# Shaping a minibinder against a RelE/StbE family toxin

The target is an addiction module toxin of the RelE/StbE family from the Patescibacteria group, possibly one domain of it.

Target sequence: MQNKYFVYIPKKPRKSVIKIPQPWQKRILDVLTALETNPFLGEKMHADMADRRKIVIWPYRIIYRIKEKEGIIEVLEIDHRQNMPYK

Starting binder, 64 residues: QSEREREEEIRRLRERLSIIQFKILELEAEEEGRPSREVEEQIEELEEAYEELRQKLAKLERSS

Co-folded model of the target and the binder:
């Protein structure tokens, strides 16, 4: 059987992405859809955020967490790189 | 068996939730630029369906 991850987008990152102008909004949504079958697409973050990965769609960044045991990807942040305190 | 049936139902619910979630996002993005009562009604219907399915999924995942 095909093991597909469920990508969950909570309200905060959802509100962020709907305000992002085109074409970045579409690119971000396409990447989020791709995570369903490519959960490790993003780059691992630093050790104190070891369960988290990031994808940069300049000037925006997506931060997400893989709950591998559950088959779930939880989107944590979608924001402009200048607004994020963690690089 | 019942374990296989449970896993199949979880997979189906997750697929439906994903489709509904991304459709809501697309509609919300369109409404942000140009509000429409028709689009608002579609979002409300999809949000209701999403919540119903999410509750069913939560019950199935707890019963493992």

The site combines target strands carrying Phe6, Tyr8 and Ile72 with a helix carrying Lys11, Arg14, Ile18 and Lys19. The binder initially engages it through helix 1, with Gln21 hydrogen-bonding to the backbone of target Val7 and Ile9. All structures and binding effects here are computed, so experiments might show otherwise.

Each round alters the reference, meaning the best design so far. Changes carry forward only when they produce a new reference.

## Round 1: E32Y

Binder Glu32, in helix 1, only grazes target Ile18 and Lys19. With tyrosine there, the design is predicted to bind better and becomes the reference. The ring rests against Lys19, probably using the hydrocarbon stretch of that lysine as a packing surface.

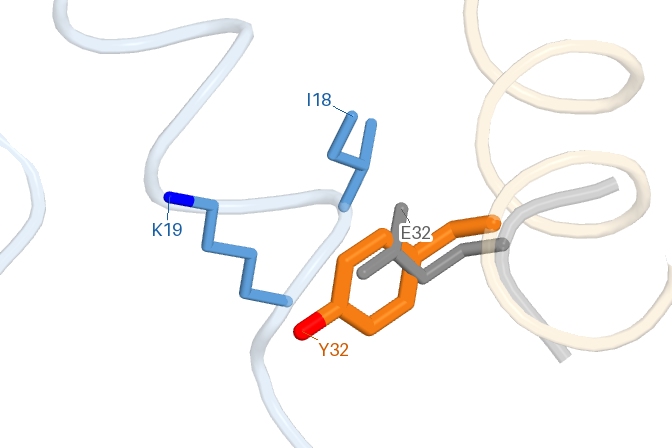
E32Y beside target Ile18 and Lys19, with the old side chain gray, the new one orange and target residues blue. Dashes in these pictures mark polar contacts in a single prediction; the text follows the consensus of the predictions, so the two can differ.

## Round 2: A49E

Binder Ala49, in helix 2, has no lasting target contact. Glutamate leaves predicted binding essentially unchanged. It finds no partner either, which likely explains the indifference.

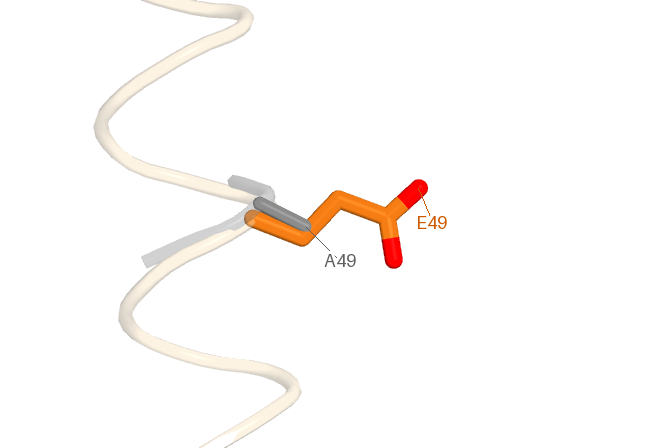
A49E, with no target residue near enough to draw.

## Round 3: Q1M and I24L

Binder Gln1 sits in a loop without a steady partner, while Ile24 in helix 1 brushes target Arg14. The pair comes out ahead in the prediction and is kept.

Met1 stays unengaged, but Leu24 settles against target Arg14. Binder Glu47 gains a salt bridge to target Lys11, and binder Tyr50 meets target Phe6 and Tyr8, while binder Ser18 loses its hydrogen bond and Phe22 its packing. Leucine may encourage a shift that engages helix 2, though it is not tested alone.

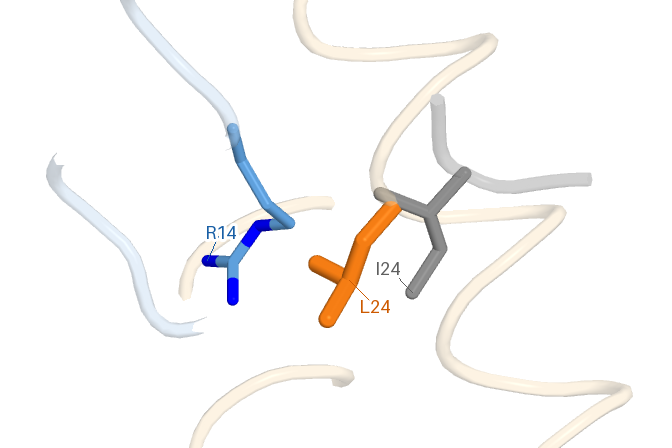
I24L beside target Arg14.

## Round 4: Y32K

Binder Tyr32 lies against target Lys19. Lysine is predicted to diminish binding sharply. No reliable bound arrangement emerges, so new contacts cannot be read. Losing the ring and bringing positive charge near Lys19 are plausible causes.

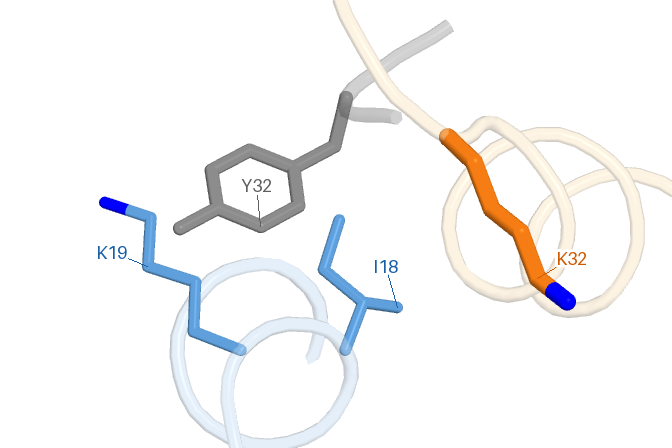
Y32K overlaid on the reference pose, with target Ile18 and Lys19.

## Round 5: I10M, Y50F and R54Y

Binder Ile10 in helix 1 has no steady partner. In helix 2, Tyr50 touches target Phe6 and Tyr8, and binder Arg54 also meets Tyr8. The calculation strongly favors the trio, which becomes the reference.

Met10 reaches target Glu70, and Phe50 keeps both aromatic neighbors. Tyr54 contacts target Tyr8 and Ile72 and hydrogen-bonds to Lys67. Fuller coverage of the nonpolar strand surface may explain the gain, but no single change can claim it.

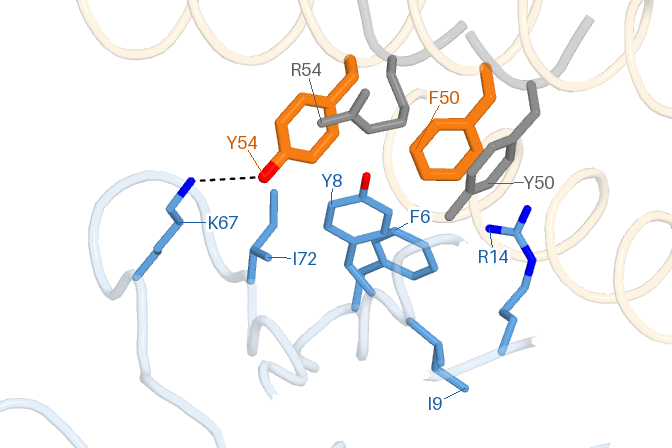
Y50F and R54Y among target Phe6, Tyr8, Lys67 and Ile72.

## Round 6: L24Q and E31S

In helix 1, Leu24 rests on target Arg14 and Glu31 forms a salt bridge with target Lys15. The variant is predicted to bind much worse. Gln24 hardly reaches the arginine and Ser31 has no partner, so lost packing, lost charge pairing or both could be responsible.

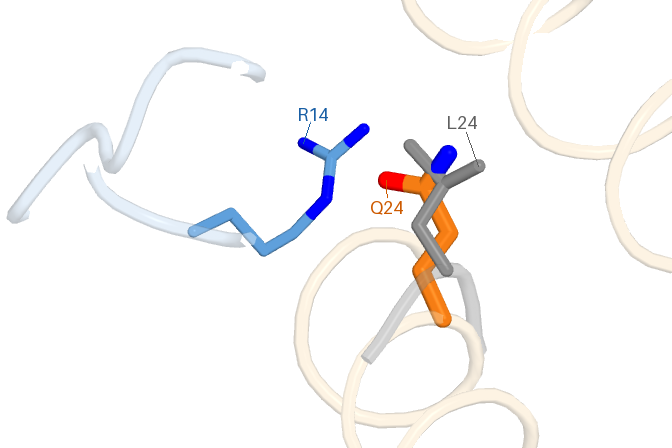
L24Q beside target Arg14.

## Round 7: Q21A and Y32S

Binder Gln21 touches target Phe6, Tyr8 and Ile9 besides making its backbone hydrogen bonds, while binder Tyr32 covers target Ile18 and Lys19. This pair comes out far behind in the prediction, and the binder cannot be placed with confidence. Presumably the short side chains cannot replace those interactions, though their separate costs are unknown.

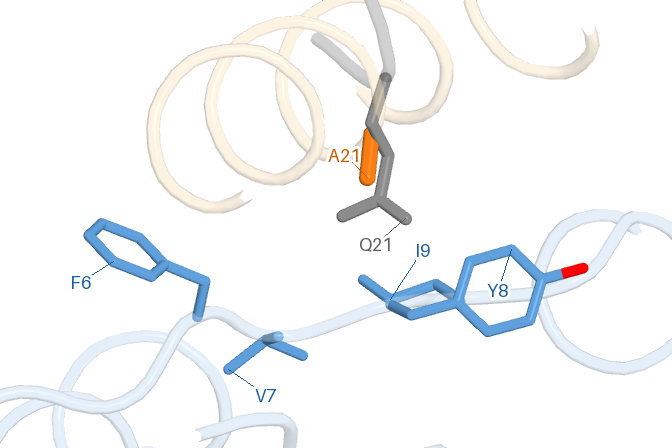
Q21A with target Phe6, Val7, Tyr8 and Ile9.

## Round 8: S18A and E61A

Binder Ser18 in helix 1 touches target Phe6. Glu61 in helix 2 lies against target Lys69 and Glu70, close to the latter's negative charge. Together the alanines are predicted to boost binding, and both enter the reference.

Each preserves the earlier packing. Ala61 probably relieves charge repulsion, and Ala18 may suit an aromatic neighbor better than polar serine does. Either could contribute.

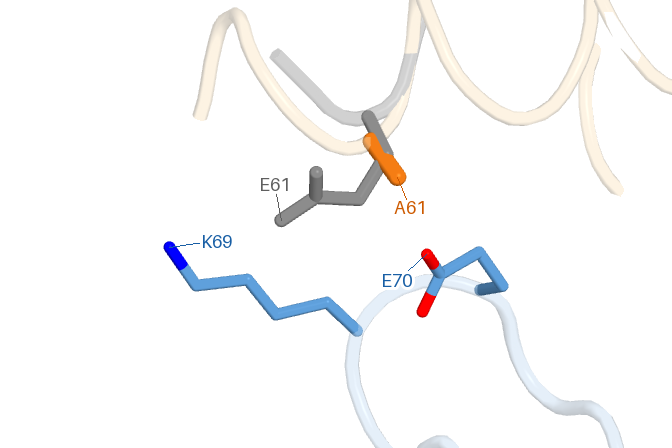
E61A beside target Lys69 and Glu70.

## Round 9: L17K and Y32F

In helix 1, Leu17 contacts target Phe6, and Tyr32 spans target Ile18 and Lys19. The calculation heavily disfavors the combination.

Lys17 still meets Phe6, Phe32 retains only Lys19, and some packing around target Lys69 to Gly71 disappears. Placing charge on a nonpolar patch may be costly, as may removing the tyrosine hydroxyl.

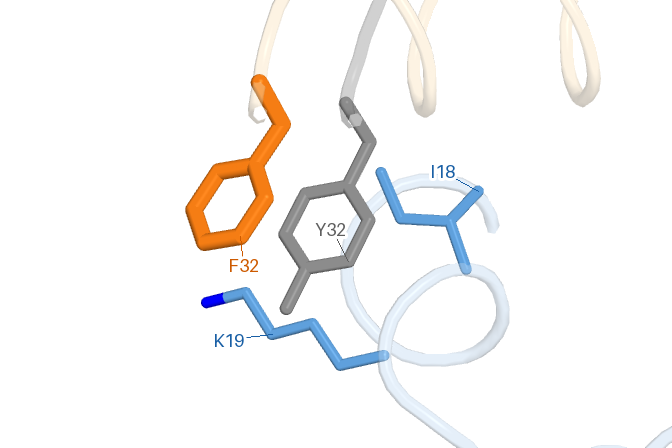
Y32F with target Ile18 and Lys19.

## Round 10: R14N and F50V

The binder's own Arg14, in helix 1, touches target Phe6 and Gly71 and hydrogen-bonds to the Glu70 backbone. Binder Phe50 contacts target Phe6 and Tyr8. The changes are predicted to diminish binding greatly.

Asn14 keeps the hydrogen bond but loses Gly71, and Val50 loses Phe6. Despite new contacts elsewhere, the smaller side chains likely leave this region underfilled.

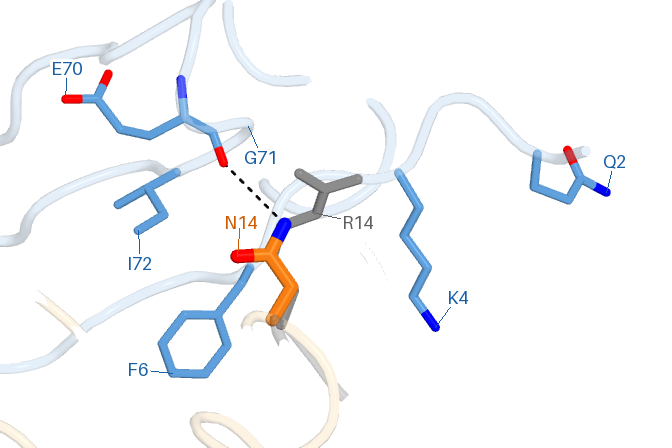
R14N near target Phe6, Glu70, Gly71 and Ile72.

## Round 11: Y54M and A58H

Binder Tyr54 engages target Tyr8, Ile72 and Lys67, while Ala58, a turn along helix 2, skims target Glu70. The prediction is about level, so the reference stands.

Met54 keeps the packing without the Lys67 hydrogen bond, and His58 forms one to Glu70. Either the lost bond matters little or the new one compensates.

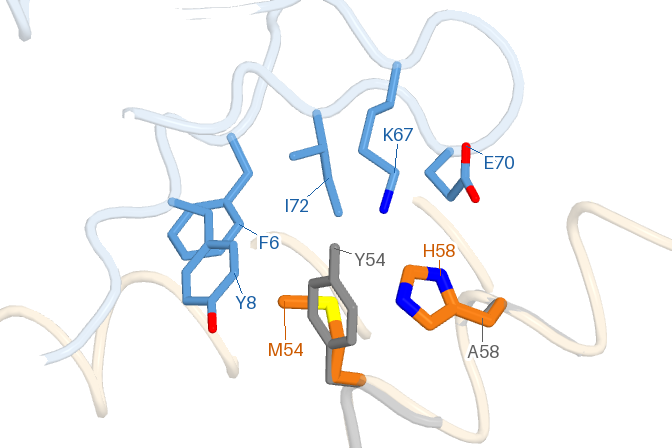
Y54M and A58H with target Tyr8, Lys67, Glu70 and Ile72.

## Round 12: E31Q

In the current reference, binder Glu31 only brushes target Lys15. Glutamine is neither favored nor disfavored by the calculation. It holds no steady contact, suggesting that this charge now contributes little.

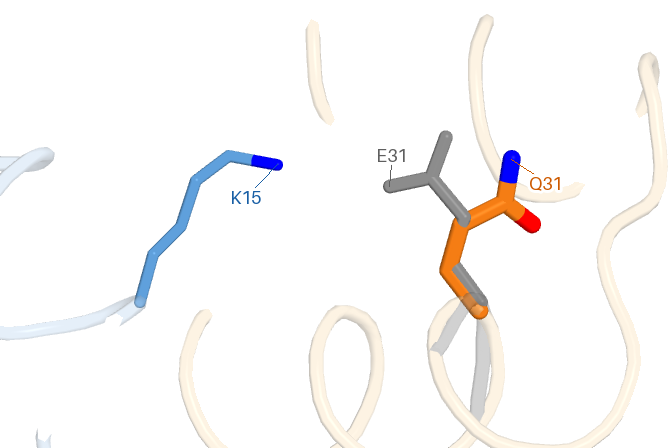
E31Q beside target Lys15.

## Round 13: Q21L and F50M

Binder Gln21 bonds to the target backbone and, like binder Phe50, touches target Phe6 and Tyr8. This design is predicted to bind worse.

Leu21 retains packing with target Phe6 and Ile9 but loses Tyr8, and its side chain cannot hydrogen-bond. Met50 loses Phe6. Both changes plausibly weaken the grip on the strand.

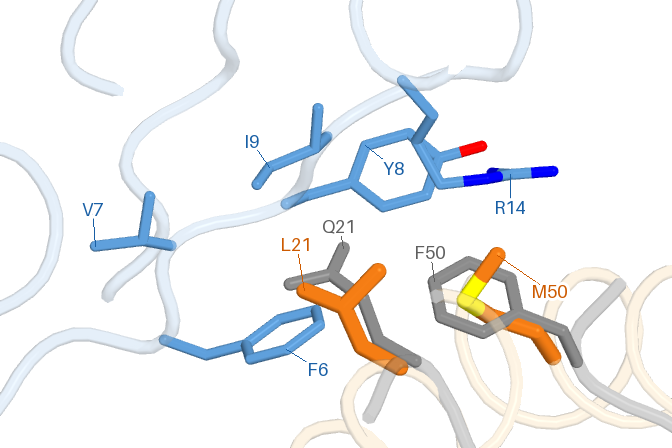
Q21L and F50M with target Phe6, Val7, Tyr8 and Ile9.

## Round 14: R11A and Y54H

Binder Arg11 in helix 1 lacks a steady partner, whereas Tyr54 contacts target Tyr8, Ile72 and Lys67. Predicted binding stays about the same. Ala11 is also unengaged and His54 retains only Tyr8, hinting that the tyrosine's other contacts are dispensable.

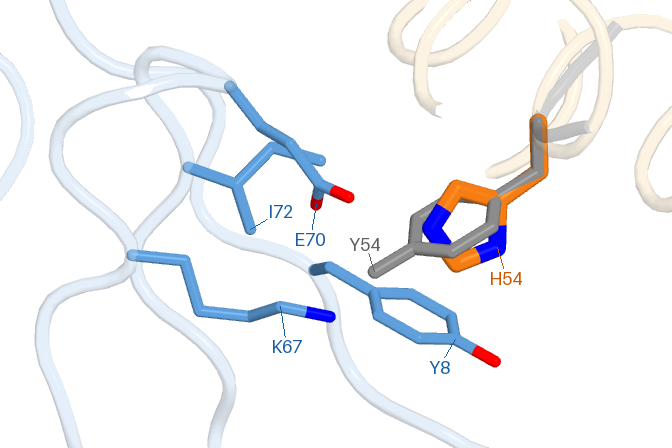
Y54H near target Tyr8, Lys67, Glu70 and Ile72.

## Round 15: F50N and Y54F

Both binder rings lean on target Tyr8, with Phe50 also reaching target Phe6 and Tyr54 reaching target Ile72 and Lys67. The variant comes out behind in the prediction.

Phe54 preserves the packing without the hydrogen bond, Asn50 makes only glancing contacts, and binder Glu47 loses its bridge to target Lys11. Given the apparent tolerance at position 54, the small polar residue at 50 is the likelier cause.

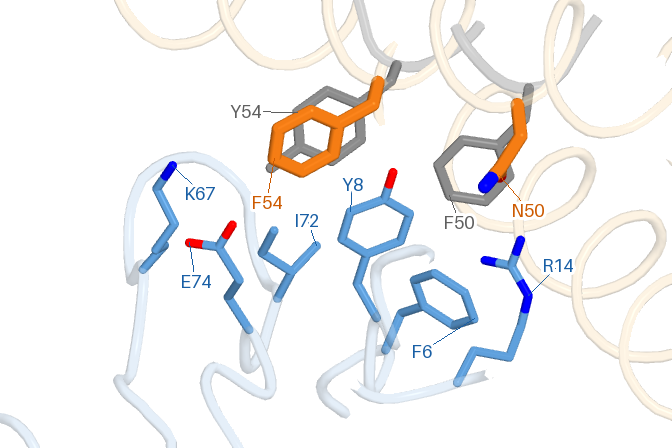
F50N and Y54F among target Phe6, Tyr8, Lys67 and Ile72.

## Round 16: E47W and L57N

In helix 2, Glu47 forms salt bridges with target Lys11 and Arg14, and Leu57 covers target Ile72. The calculation disfavors these changes.

Trp47 lies against target Tyr8 and Arg14, while binder Leu24 loses that arginine. Asn57 trades Ile72 for a hydrogen bond to the target Glu70 backbone. The new contacts apparently do not repay the lost charge pairing and nonpolar packing.

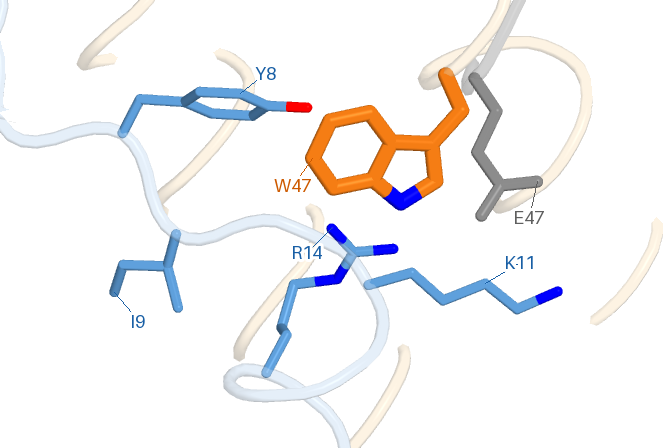
E47W with target Tyr8, Ile9, Lys11 and Arg14.

## Round 17: L17N and Y32W

Binder Leu17 sits on target Phe6, and binder Tyr32 on target Ile18 and Lys19. With both replaced, the design is predicted to bind worse.

Asn17 still touches Phe6, Trp32 keeps only Lys19, and binder Glu47 parts from target Lys11. Polarity beside Phe6 or an ill-fitting larger ring could be responsible.

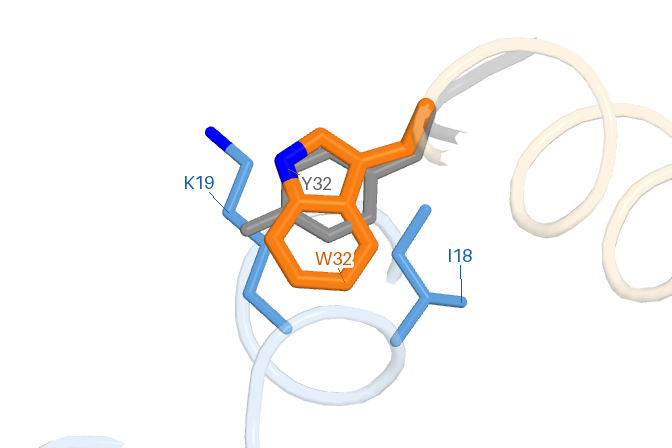
Y32W beside target Ile18 and Lys19.

## Round 18: A29F

Binder Ala29, in helix 1, scarcely reaches target Ile18. Phenylalanine comes out roughly even in the prediction and is not kept. It adds packing against target Ile18 and Gln25, so the contacts do not explain the lack of gain.

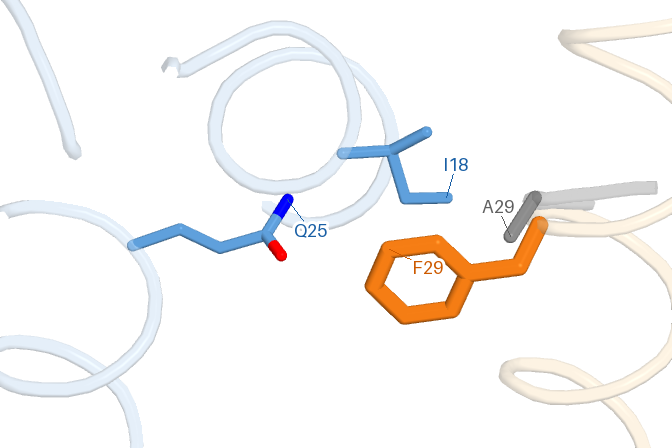
A29F with target Ile18 and Gln25.

## The final design

The best design is the reference from round 8, predicted to bind far better than the start. It carries Q1M, I10M, S18A, I24L, E32Y, Y50F, R54Y and E61A.

Final sequence: MSEREREEEMRRLRERLAIIQFKLLELEAEEYGRPSREVEEQIEELEEAFEELYQKLAKLARSS

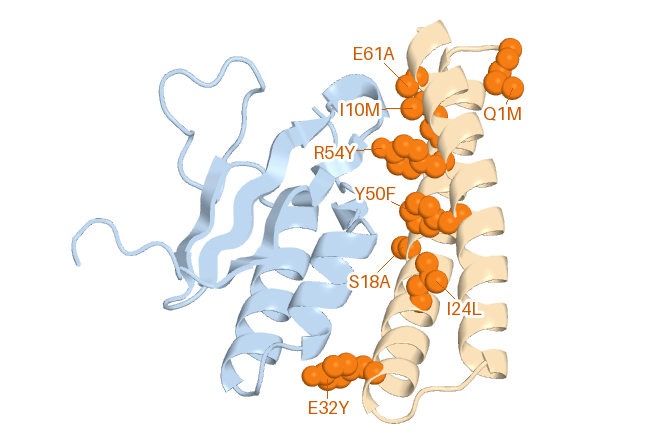
The final complex, with the target pale blue, the binder pale orange and side chains that differ from the start as orange spheres.

## What this target wants

Around target Phe6, Tyr8 and Ile72, the predictions favor nonpolar coverage from binder Leu17, Ala18, Phe50 and Leu57, plus a sizable side chain at the more tolerant position 54. They also favor binder Gln21 and Arg14, which combine packing with hydrogen bonds to the target backbone.

Along the target helix, they favor binder Leu24 against target Arg14, binder Glu47 pairing with target Lys11 and Arg14, and binder Tyr32 over target Ile18 and Lys19. Tyr32 has the most direct support, since the other preferences rest on combined changes.

The predictions argue against charged or polar residues at binder position 17, smaller nonaromatic ones at 50, removing the amide at 21, and placing like charges beside target Lys19 or Glu70. Extra contact alone, as at binder position 29, need not improve predicted binding.